The target is a transcriptional regulator from Pseudomonadota.

Target sequence: MGIIKKETNVTPTFSEKPTPEEVKAARINAGLTQVQAAARFGYSLRNWQAKEDAGSNGRSLSIGEYELLLLMGNSHPTLVATHRVVTKLTNK

Starting nanobody (VHH), numbered sequentially along the chain: QVQLQESGGGLVQAGGSLRLSCAASGSISSGAFLTWYRQAPGKQREWVATMRSNGGADYASSVEGRFTLSRDNAKNTVYLQMNSLKPEDTAVYYCNLFNGGRGYWGQGTQVTVSS

Predicted starting complex, target first:
Amino acid sequence: MGIIKKETNVTPTFSEKPTPEEVKAARINAGLTQVQAAARFGYSLRNWQAKEDAGSNGRSLSIGEYELLLLMGNSHPTLVATHRVVTKLTNK
Amino acid sequence: QVQLQESGGGLVQAGGSLRLSCAASGSISSGAFLTWYRQAPGKQREWVATMRSNGGADYASSVEGRFTLSRDNAKNTVYLQMNSLKPEDTAVYYCNLFNGGRGYWGQGTQVTVSS
Repeated sequence: MGIIKKETNVTPTFSEKPTPEEVKAARINAGLTQVQAAARFGYSLRNWQAKEDAGSNGRSLSIGEYELLLLMGNSHPTLVATHRVVTKLTNK
Repeated sequence: QVQLQESGGGLVQAGGSLRLSCAASGSISSGAFLTWYRQAPGKQREWVATMRSNGGADYASSVEGRFTLSRDNAKNTVYLQMNSLKPEDTAVYYCNLFNGGRGYWGQGTQVTVSS
């Protein structure tokens, strides 16, 4: 068995879903409006707003969704993300 | 692990200015960012401003144009310059350092704006 790189660790980065305040803070840090975040994550605006509302317990982002949001804001504790470079090739 | 020291609160006349400081120390990641919140008596805590990890600044509409974030990287300190203060700005102001995906709260500093 070869050594599996850290990225294949099946343990979640966080033990709990983010709080609504954490979701709002991470969204703002990522430079997203609520409309943009909802669209990016596949939610209606109303459903996204519920994820930032303390009265909506149990409907926050999943841990995986939160990790993506942190990556978009360059705030993930252990990972960075960059856009893939797309180069048009003109050679044969 | 992370320590925050807030300062700069006080009593000021309407139309006046204050500068709040939030100094951070400890194990701070490159992706950390800092947010100011405030809470007036009997109200929910509200977002005021965020200094993004990339240095960008965002403001609540109620303070935009009057409040300005700045940062001194050598001191790991974020400042909130508050100009043209109004009685409705009266609140306890909290800084929150978001480090490693979790927020760490300061103890808060009282700002009181008299008419």

All structures and binding outcomes described here are computed predictions, not measurements.

## Mutant 1: D58Y

D58Y, in CDR2, is predicted to bind far worse than the starting design, which remains the reference. D58 rests against target I28, whereas the tyrosine lies against target F14 and S15 in a shifted pose. The backbone hydrogen bond from binder G101 to target Y66 is also lost. The ring may be too large to sit beside I28 in the original arrangement.

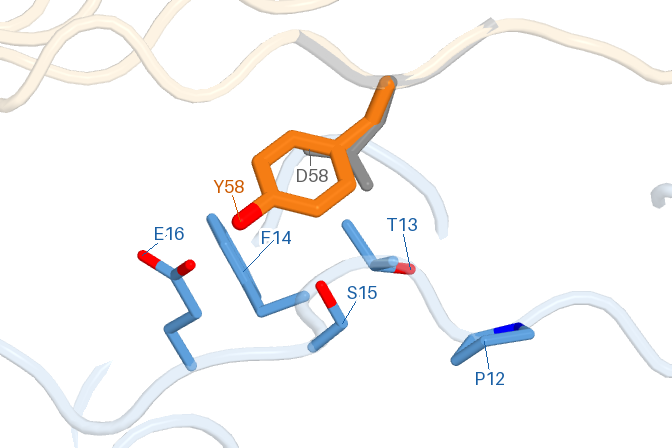
D58Y near target P12, T13, F14, S15 and E16, with the old binder overlaid on the new pose (old side chain gray, new one orange, target residues blue). Each close-up shows one of several predicted models, with close polar atoms joined by dashes; the discussion ignores those that don't recur across predictions.

## Mutant 2: S53P

The CDR2 substitution S53P is predicted to be strongly deleterious. S53 hydrogen bonds to target N29 through both its backbone and its side chain, and also to the backbone of target G73. Proline has neither a backbone NH nor a hydroxyl, and it constrains the loop, so it probably cannot sustain this network. The mutant cannot be placed reliably on the target.

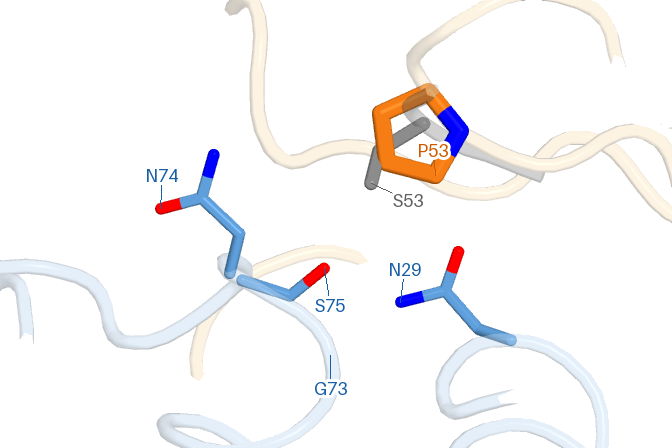
S53P overlaid on the earlier pose, with target N29, G73, N74 and S75.

## Mutant 3: R52F

With R52F, also in CDR2, predicted affinity is much lower. The arginine lies against target N29, and the mutant has no dependable binding pose from which to read new contacts. A rigid, nonpolar ring may be a poor replacement for a flexible chain beside this polar residue.

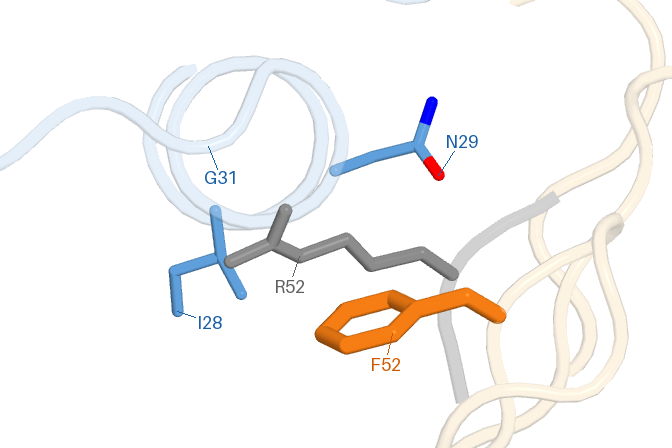
R52F with target I28, N29 and G31.

## Mutant 4: R102K

R102K, in CDR3, is inferior to the reference by the score. R102 forms a salt bridge with target E22, but the lysine finds no lasting partner and the pose moves. Positive charge alone seems insufficient in this design, perhaps because the bridge needs arginine's longer reach and broader hydrogen-bonding group.

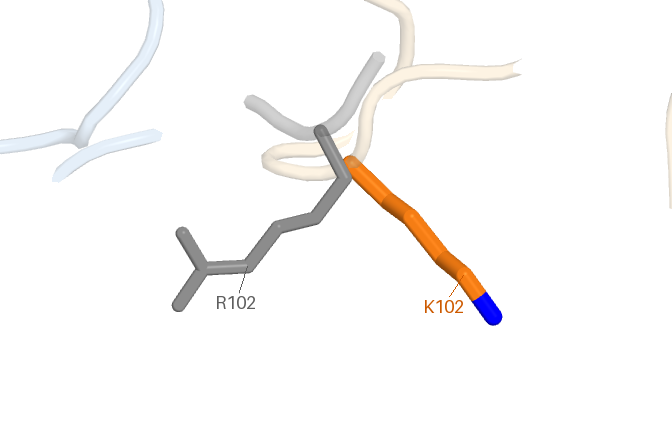
R102K with the old binder overlaid on the new pose and no target residue near enough to draw.

## Mutant 5: S53N

S53N, in CDR2, is predicted to bind better and becomes the reference. Asparagine keeps the backbone hydrogen bond to target N29 and the bond to the backbone of target G73, and adds one to the backbone of target N74. The side-chain bond to N29 goes, as does the bond from the backbone of binder G31 to target S75. The longer amide appears to suit the exposed backbone of this target loop well enough to outweigh those losses.

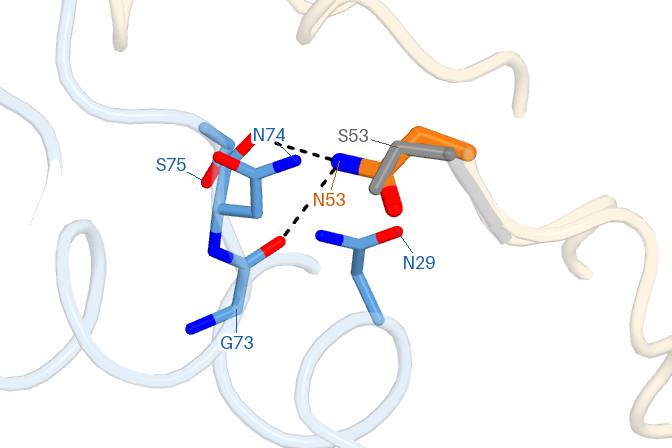
S53N with target N29, G73, N74 and S75.

## Mutant 6: R102E

Predicted affinity is far lower when R102E is added in CDR3. In the current reference R102 lies against target F14, while the mutant yields no trustworthy pose. Reversing the charge puts a carboxylate in the neighbourhood of target E22, so repulsion is a plausible cause.

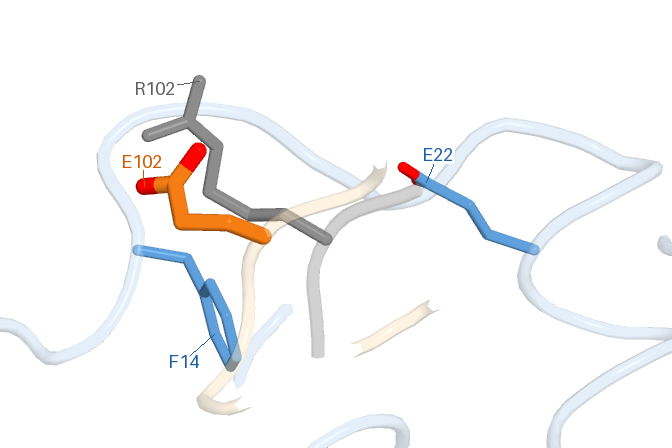
R102E overlaid on the earlier pose, with target F14 and E22.

## Mutant 7: F98I

F98I, in CDR3, is superior by the score, and the reference becomes S53N+F98I. The phenylalanine touches target E22 and A25. Isoleucine keeps only the E22 contact, but binder F33 now reaches target A26 as well. A smaller hydrophobic side chain may let the neighbouring binder surface settle more closely on the target helix.

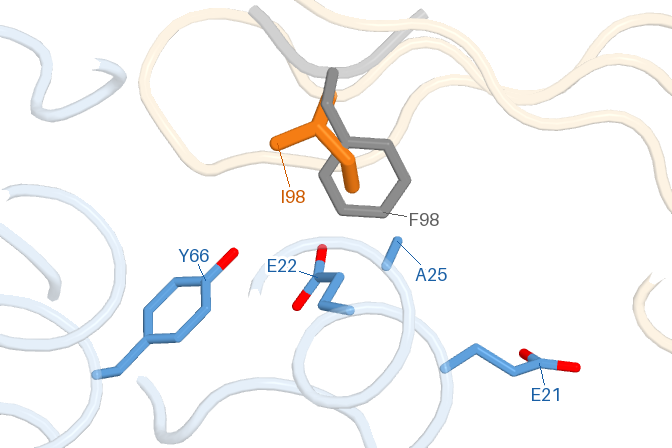
F98I with target E21, E22, A25 and Y66.

## Mutant 8: T35F

The CDR1 mutant T35F is predicted to bind much worse. T35 only grazes target A25, whereas the phenylalanine presses against it, and binder I98 gains contact with A25 too. These added contacts do not explain the decline. One possibility is that the ring crowds a space where the helix needs to approach closely.

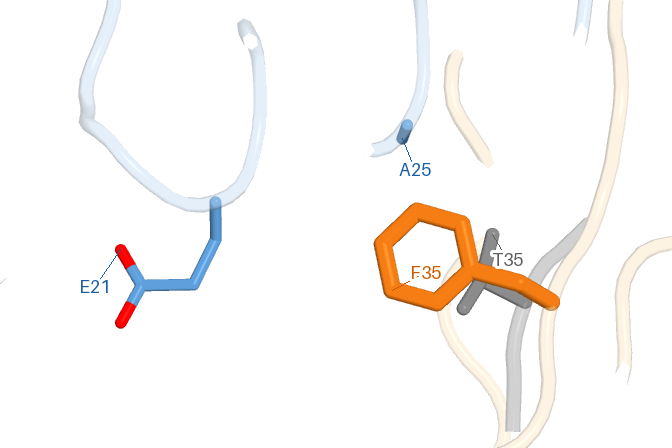
T35F with target E21 and A25.

## Mutant 9: F33Y

F33Y, in CDR1, is predicted to be neutral and is not carried forward. Both rings cover target A25, A26, N29 and S75. The shared aromatic surface appears to do the work, with the added hydroxyl tolerated but bringing no evident benefit.

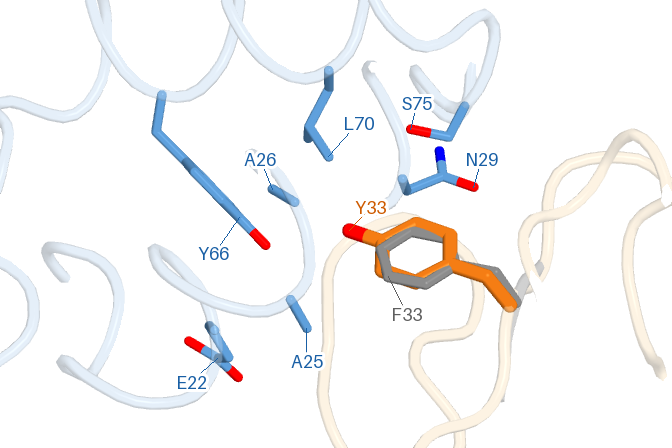
F33Y with target E22, A25, A26, N29, Y66, L70 and S75.

## Mutant 10: T35A

T35A, in CDR1, leaves predicted affinity about the same, so the reference stands. Alanine gives up threonine's marginal contact with target A25. Elsewhere, binder I98 picks up A25 and binder Y37 loses contact with target E21. Taken with T35F, this suggests that position 35 contributes little directly and mainly needs to stay small.

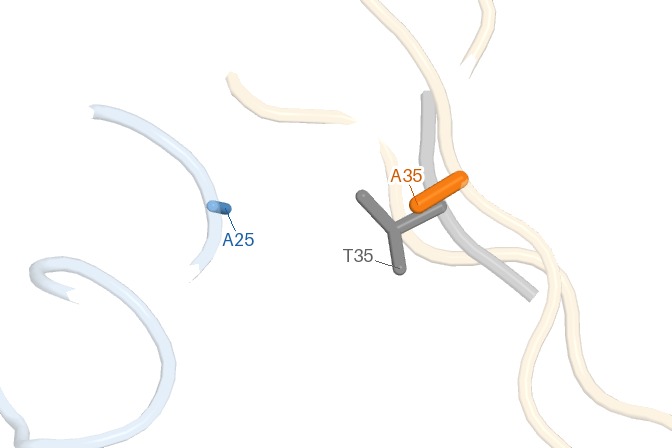
T35A with target A25.

## Mutant 11: R52I

In CDR2, R52I is predicted to be deleterious. Isoleucine still lies against target N29, and new hydrogen bonds appear from the backbone of binder G31 to target S75 and from binder N53 to target N29 and S75. The contacts therefore do not account for the result. The short, branched side chain may lack some benefit of arginine's length, flexibility or charge.

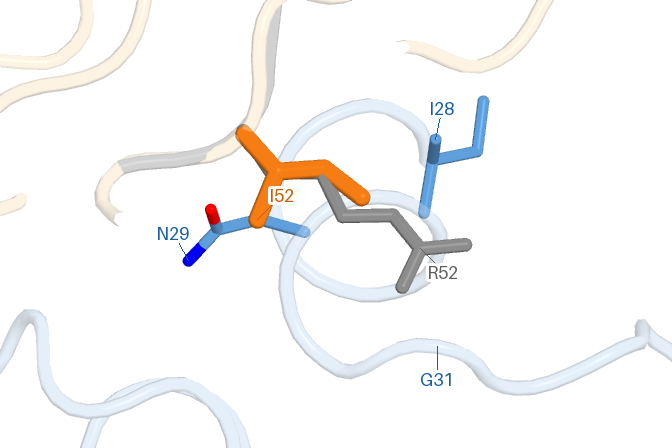
R52I with target I28, N29 and G31.

## Mutant 12: R52K

R52K is level with the reference by the score and is not retained. Lysine meets target N29 as arginine does. Set beside the phenylalanine and isoleucine mutants, this points to a preference for a long, flexible, positively charged side chain at this CDR2 position, although it does not separate those properties.

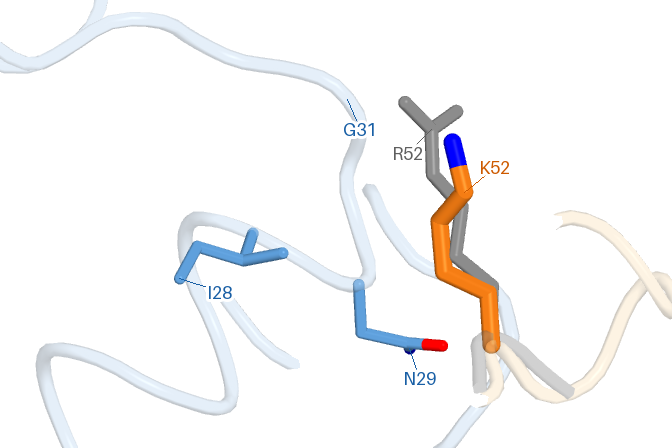
R52K with target I28, N29 and G31.

## Mutant 13: R52Y

R52Y gives a much lower predicted affinity. The pose shifts, with the tyrosine lying on target I28 instead of N29. Binder F33 also moves onto I28 and loses target A26, N29 and S75. Binder I98 gains target A25 and binder R102 hydrogen bonds to the backbone of target T13, apparently without making up the difference. Both aromatics tried at position 52 fare badly, which suggests that a ring here disturbs the seating around N29.

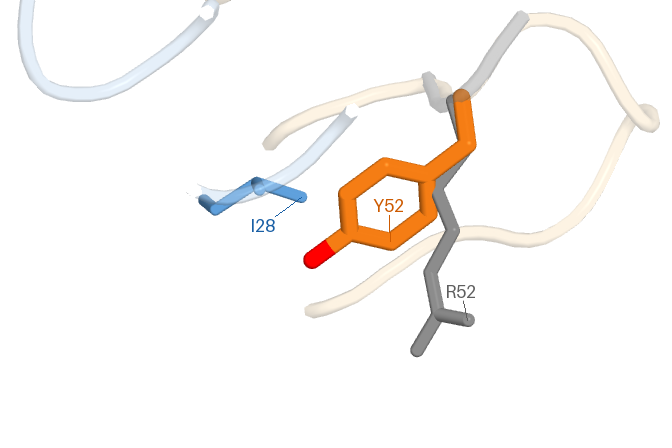
R52Y with target I28, the old binder overlaid on the new pose.

## Mutant 14: R102K

Made this time on S53N+F98I, R102K is predicted to be neutral, and the reference keeps its arginine. Either side chain rests against target F14. In mutant 4 the same substitution removes a salt bridge to target E22, but here the role seems to be packing, which lysine can also supply. The effect of a substitution can thus depend on the design that receives it.

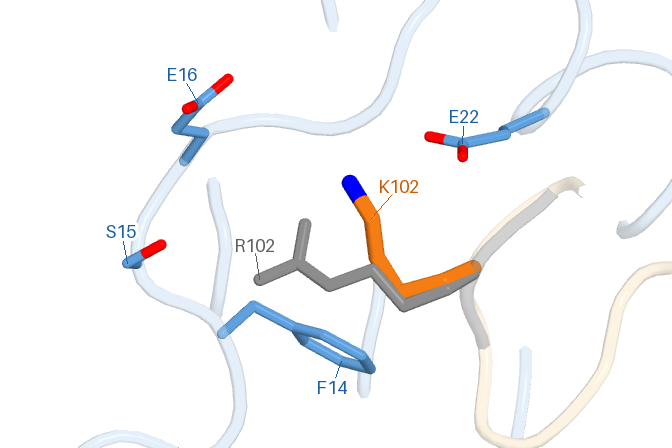
R102K with target F14, S15, E16 and E22.

## Mutant 15: G100W

The CDR3 mutant G100W is predicted to bind about as well as the reference and is not adopted. Glycine just brushes target F14 and P77, while tryptophan makes fuller contact with P77. Binder N53 and the backbone of binder G31 also gain hydrogen bonds to target S75. That so large a side chain makes so little difference suggests a roomy position at the rim of the interface.

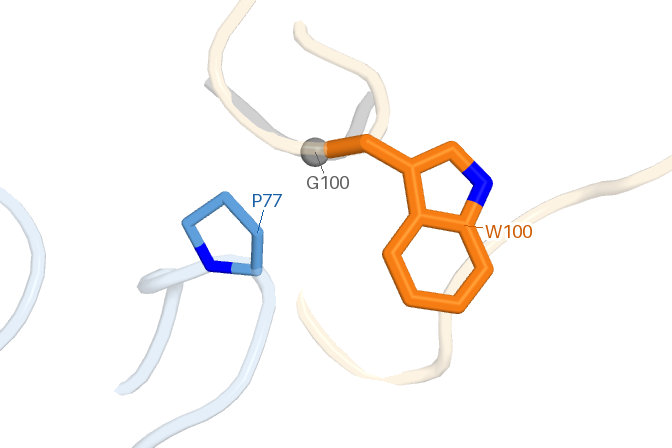
G100W with target P77.

## Mutant 16: F33L

Predicted affinity is essentially unchanged by F33L in CDR1, and the reference keeps phenylalanine. Leucine holds on to target A25 and N29 but no longer reaches A26 or S75. With F33Y also tolerated, hydrophobic cover over A25 and N29 seems to matter more than aromaticity.

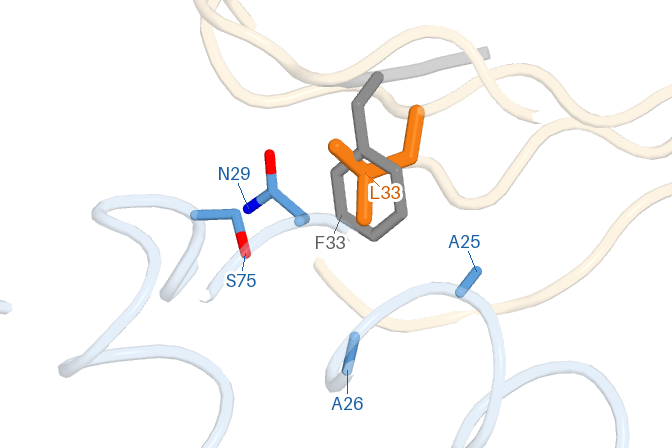
F33L with target A25, A26, N29 and S75.

## Mutant 17: G103S

G103S, in CDR3, is predicted to be beneficial and joins S53N+F98I in the reference. Glycine hydrogen bonds to target E22 through its backbone, whereas serine does so through its side chain. A hydroxyl may meet the carboxylate with better geometry, and replacing glycine may also make the loop less floppy.

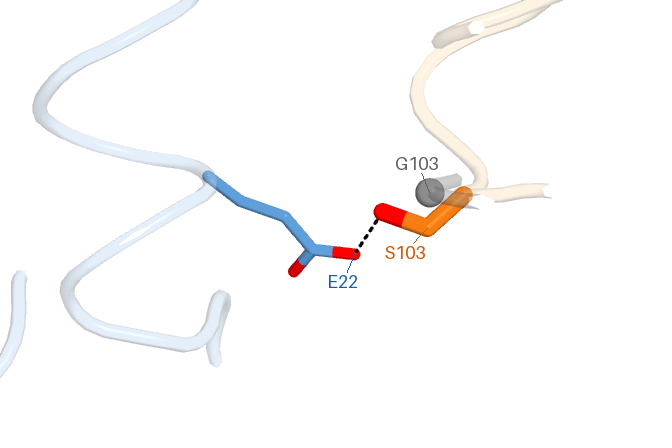
G103S with target E22.

## Mutant 18: G100D

By the score, G100D in CDR3 is comparable to the reference, which stays as it is. Glycine skims target F14, S75 and P77, and aspartate sits against P77. Binder F33 gains target L70, while binder N53 trades its hydrogen bond to the backbone of target N74 for one to N29. Tolerance of both aspartate and tryptophan supports the view that position 100 is peripheral.

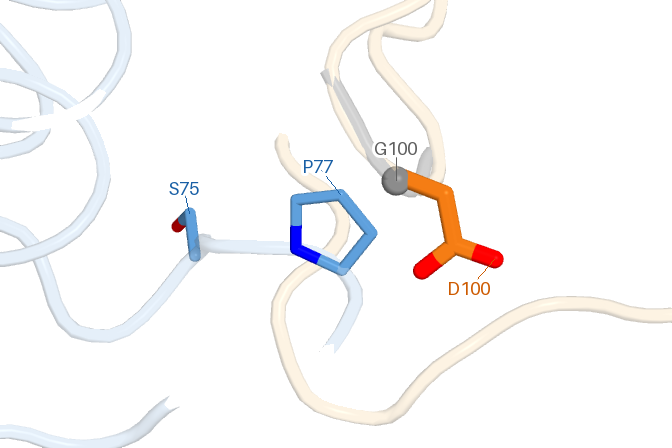
G100D with target S75 and P77.

## Resulting design

The best design is mutant 17, which carries S53N+F98I+G103S. It is predicted to bind far better than the starting nanobody, and its interface is modelled with confidence.

Final sequence: QVQLQESGGGLVQAGGSLRLSCAASGSISSGAFLTWYRQAPGKQREWVATMRNNGGADYASSVEGRFTLSRDNAKNTVYLQMNSLKPEDTAVYYCNLINGGRSYWGQGTQVTVSS

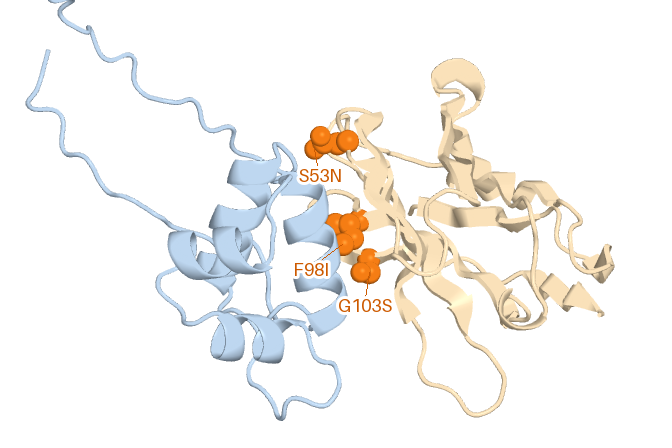
The whole final complex, with the target pale blue, the binder pale orange and the side chains of S53N+F98I+G103S as orange spheres.

## What the predictions favor

The predictions favor a binder that covers the target's helical face from E21 to N29 and reaches the loop around target N74 and S75. At the N29 end, binder position 53 does best as asparagine, bonding to target N29 and the backbone of G73 and N74. Position 52 favors a long, basic side chain, arginine or lysine. Position 33 supplies hydrophobic cover for target A25 and N29, with phenylalanine, tyrosine and leucine about equal.

At the acidic end of the helix, target E22 is better served by isoleucine than phenylalanine at binder position 98, and by serine than glycine at 103. Binder position 102 favors a positive charge, with arginine the safer choice because lysine matches it in only one of two backgrounds. Several other binder residues contribute in the model, though alternatives are untested: Y37 and R45 meet target E21, W47 lies on target K24 and I28, T50 on I28, and the G101 backbone bonds to target Y66.

Binder position 100 accepts very different side chains without predicted gain, and added contacts alone are a poor guide to improvement. In the binder, the predictions argue against proline at 53, an aromatic or isoleucine at 52, a negative charge at 102, and a bulky ring at 35 or 58.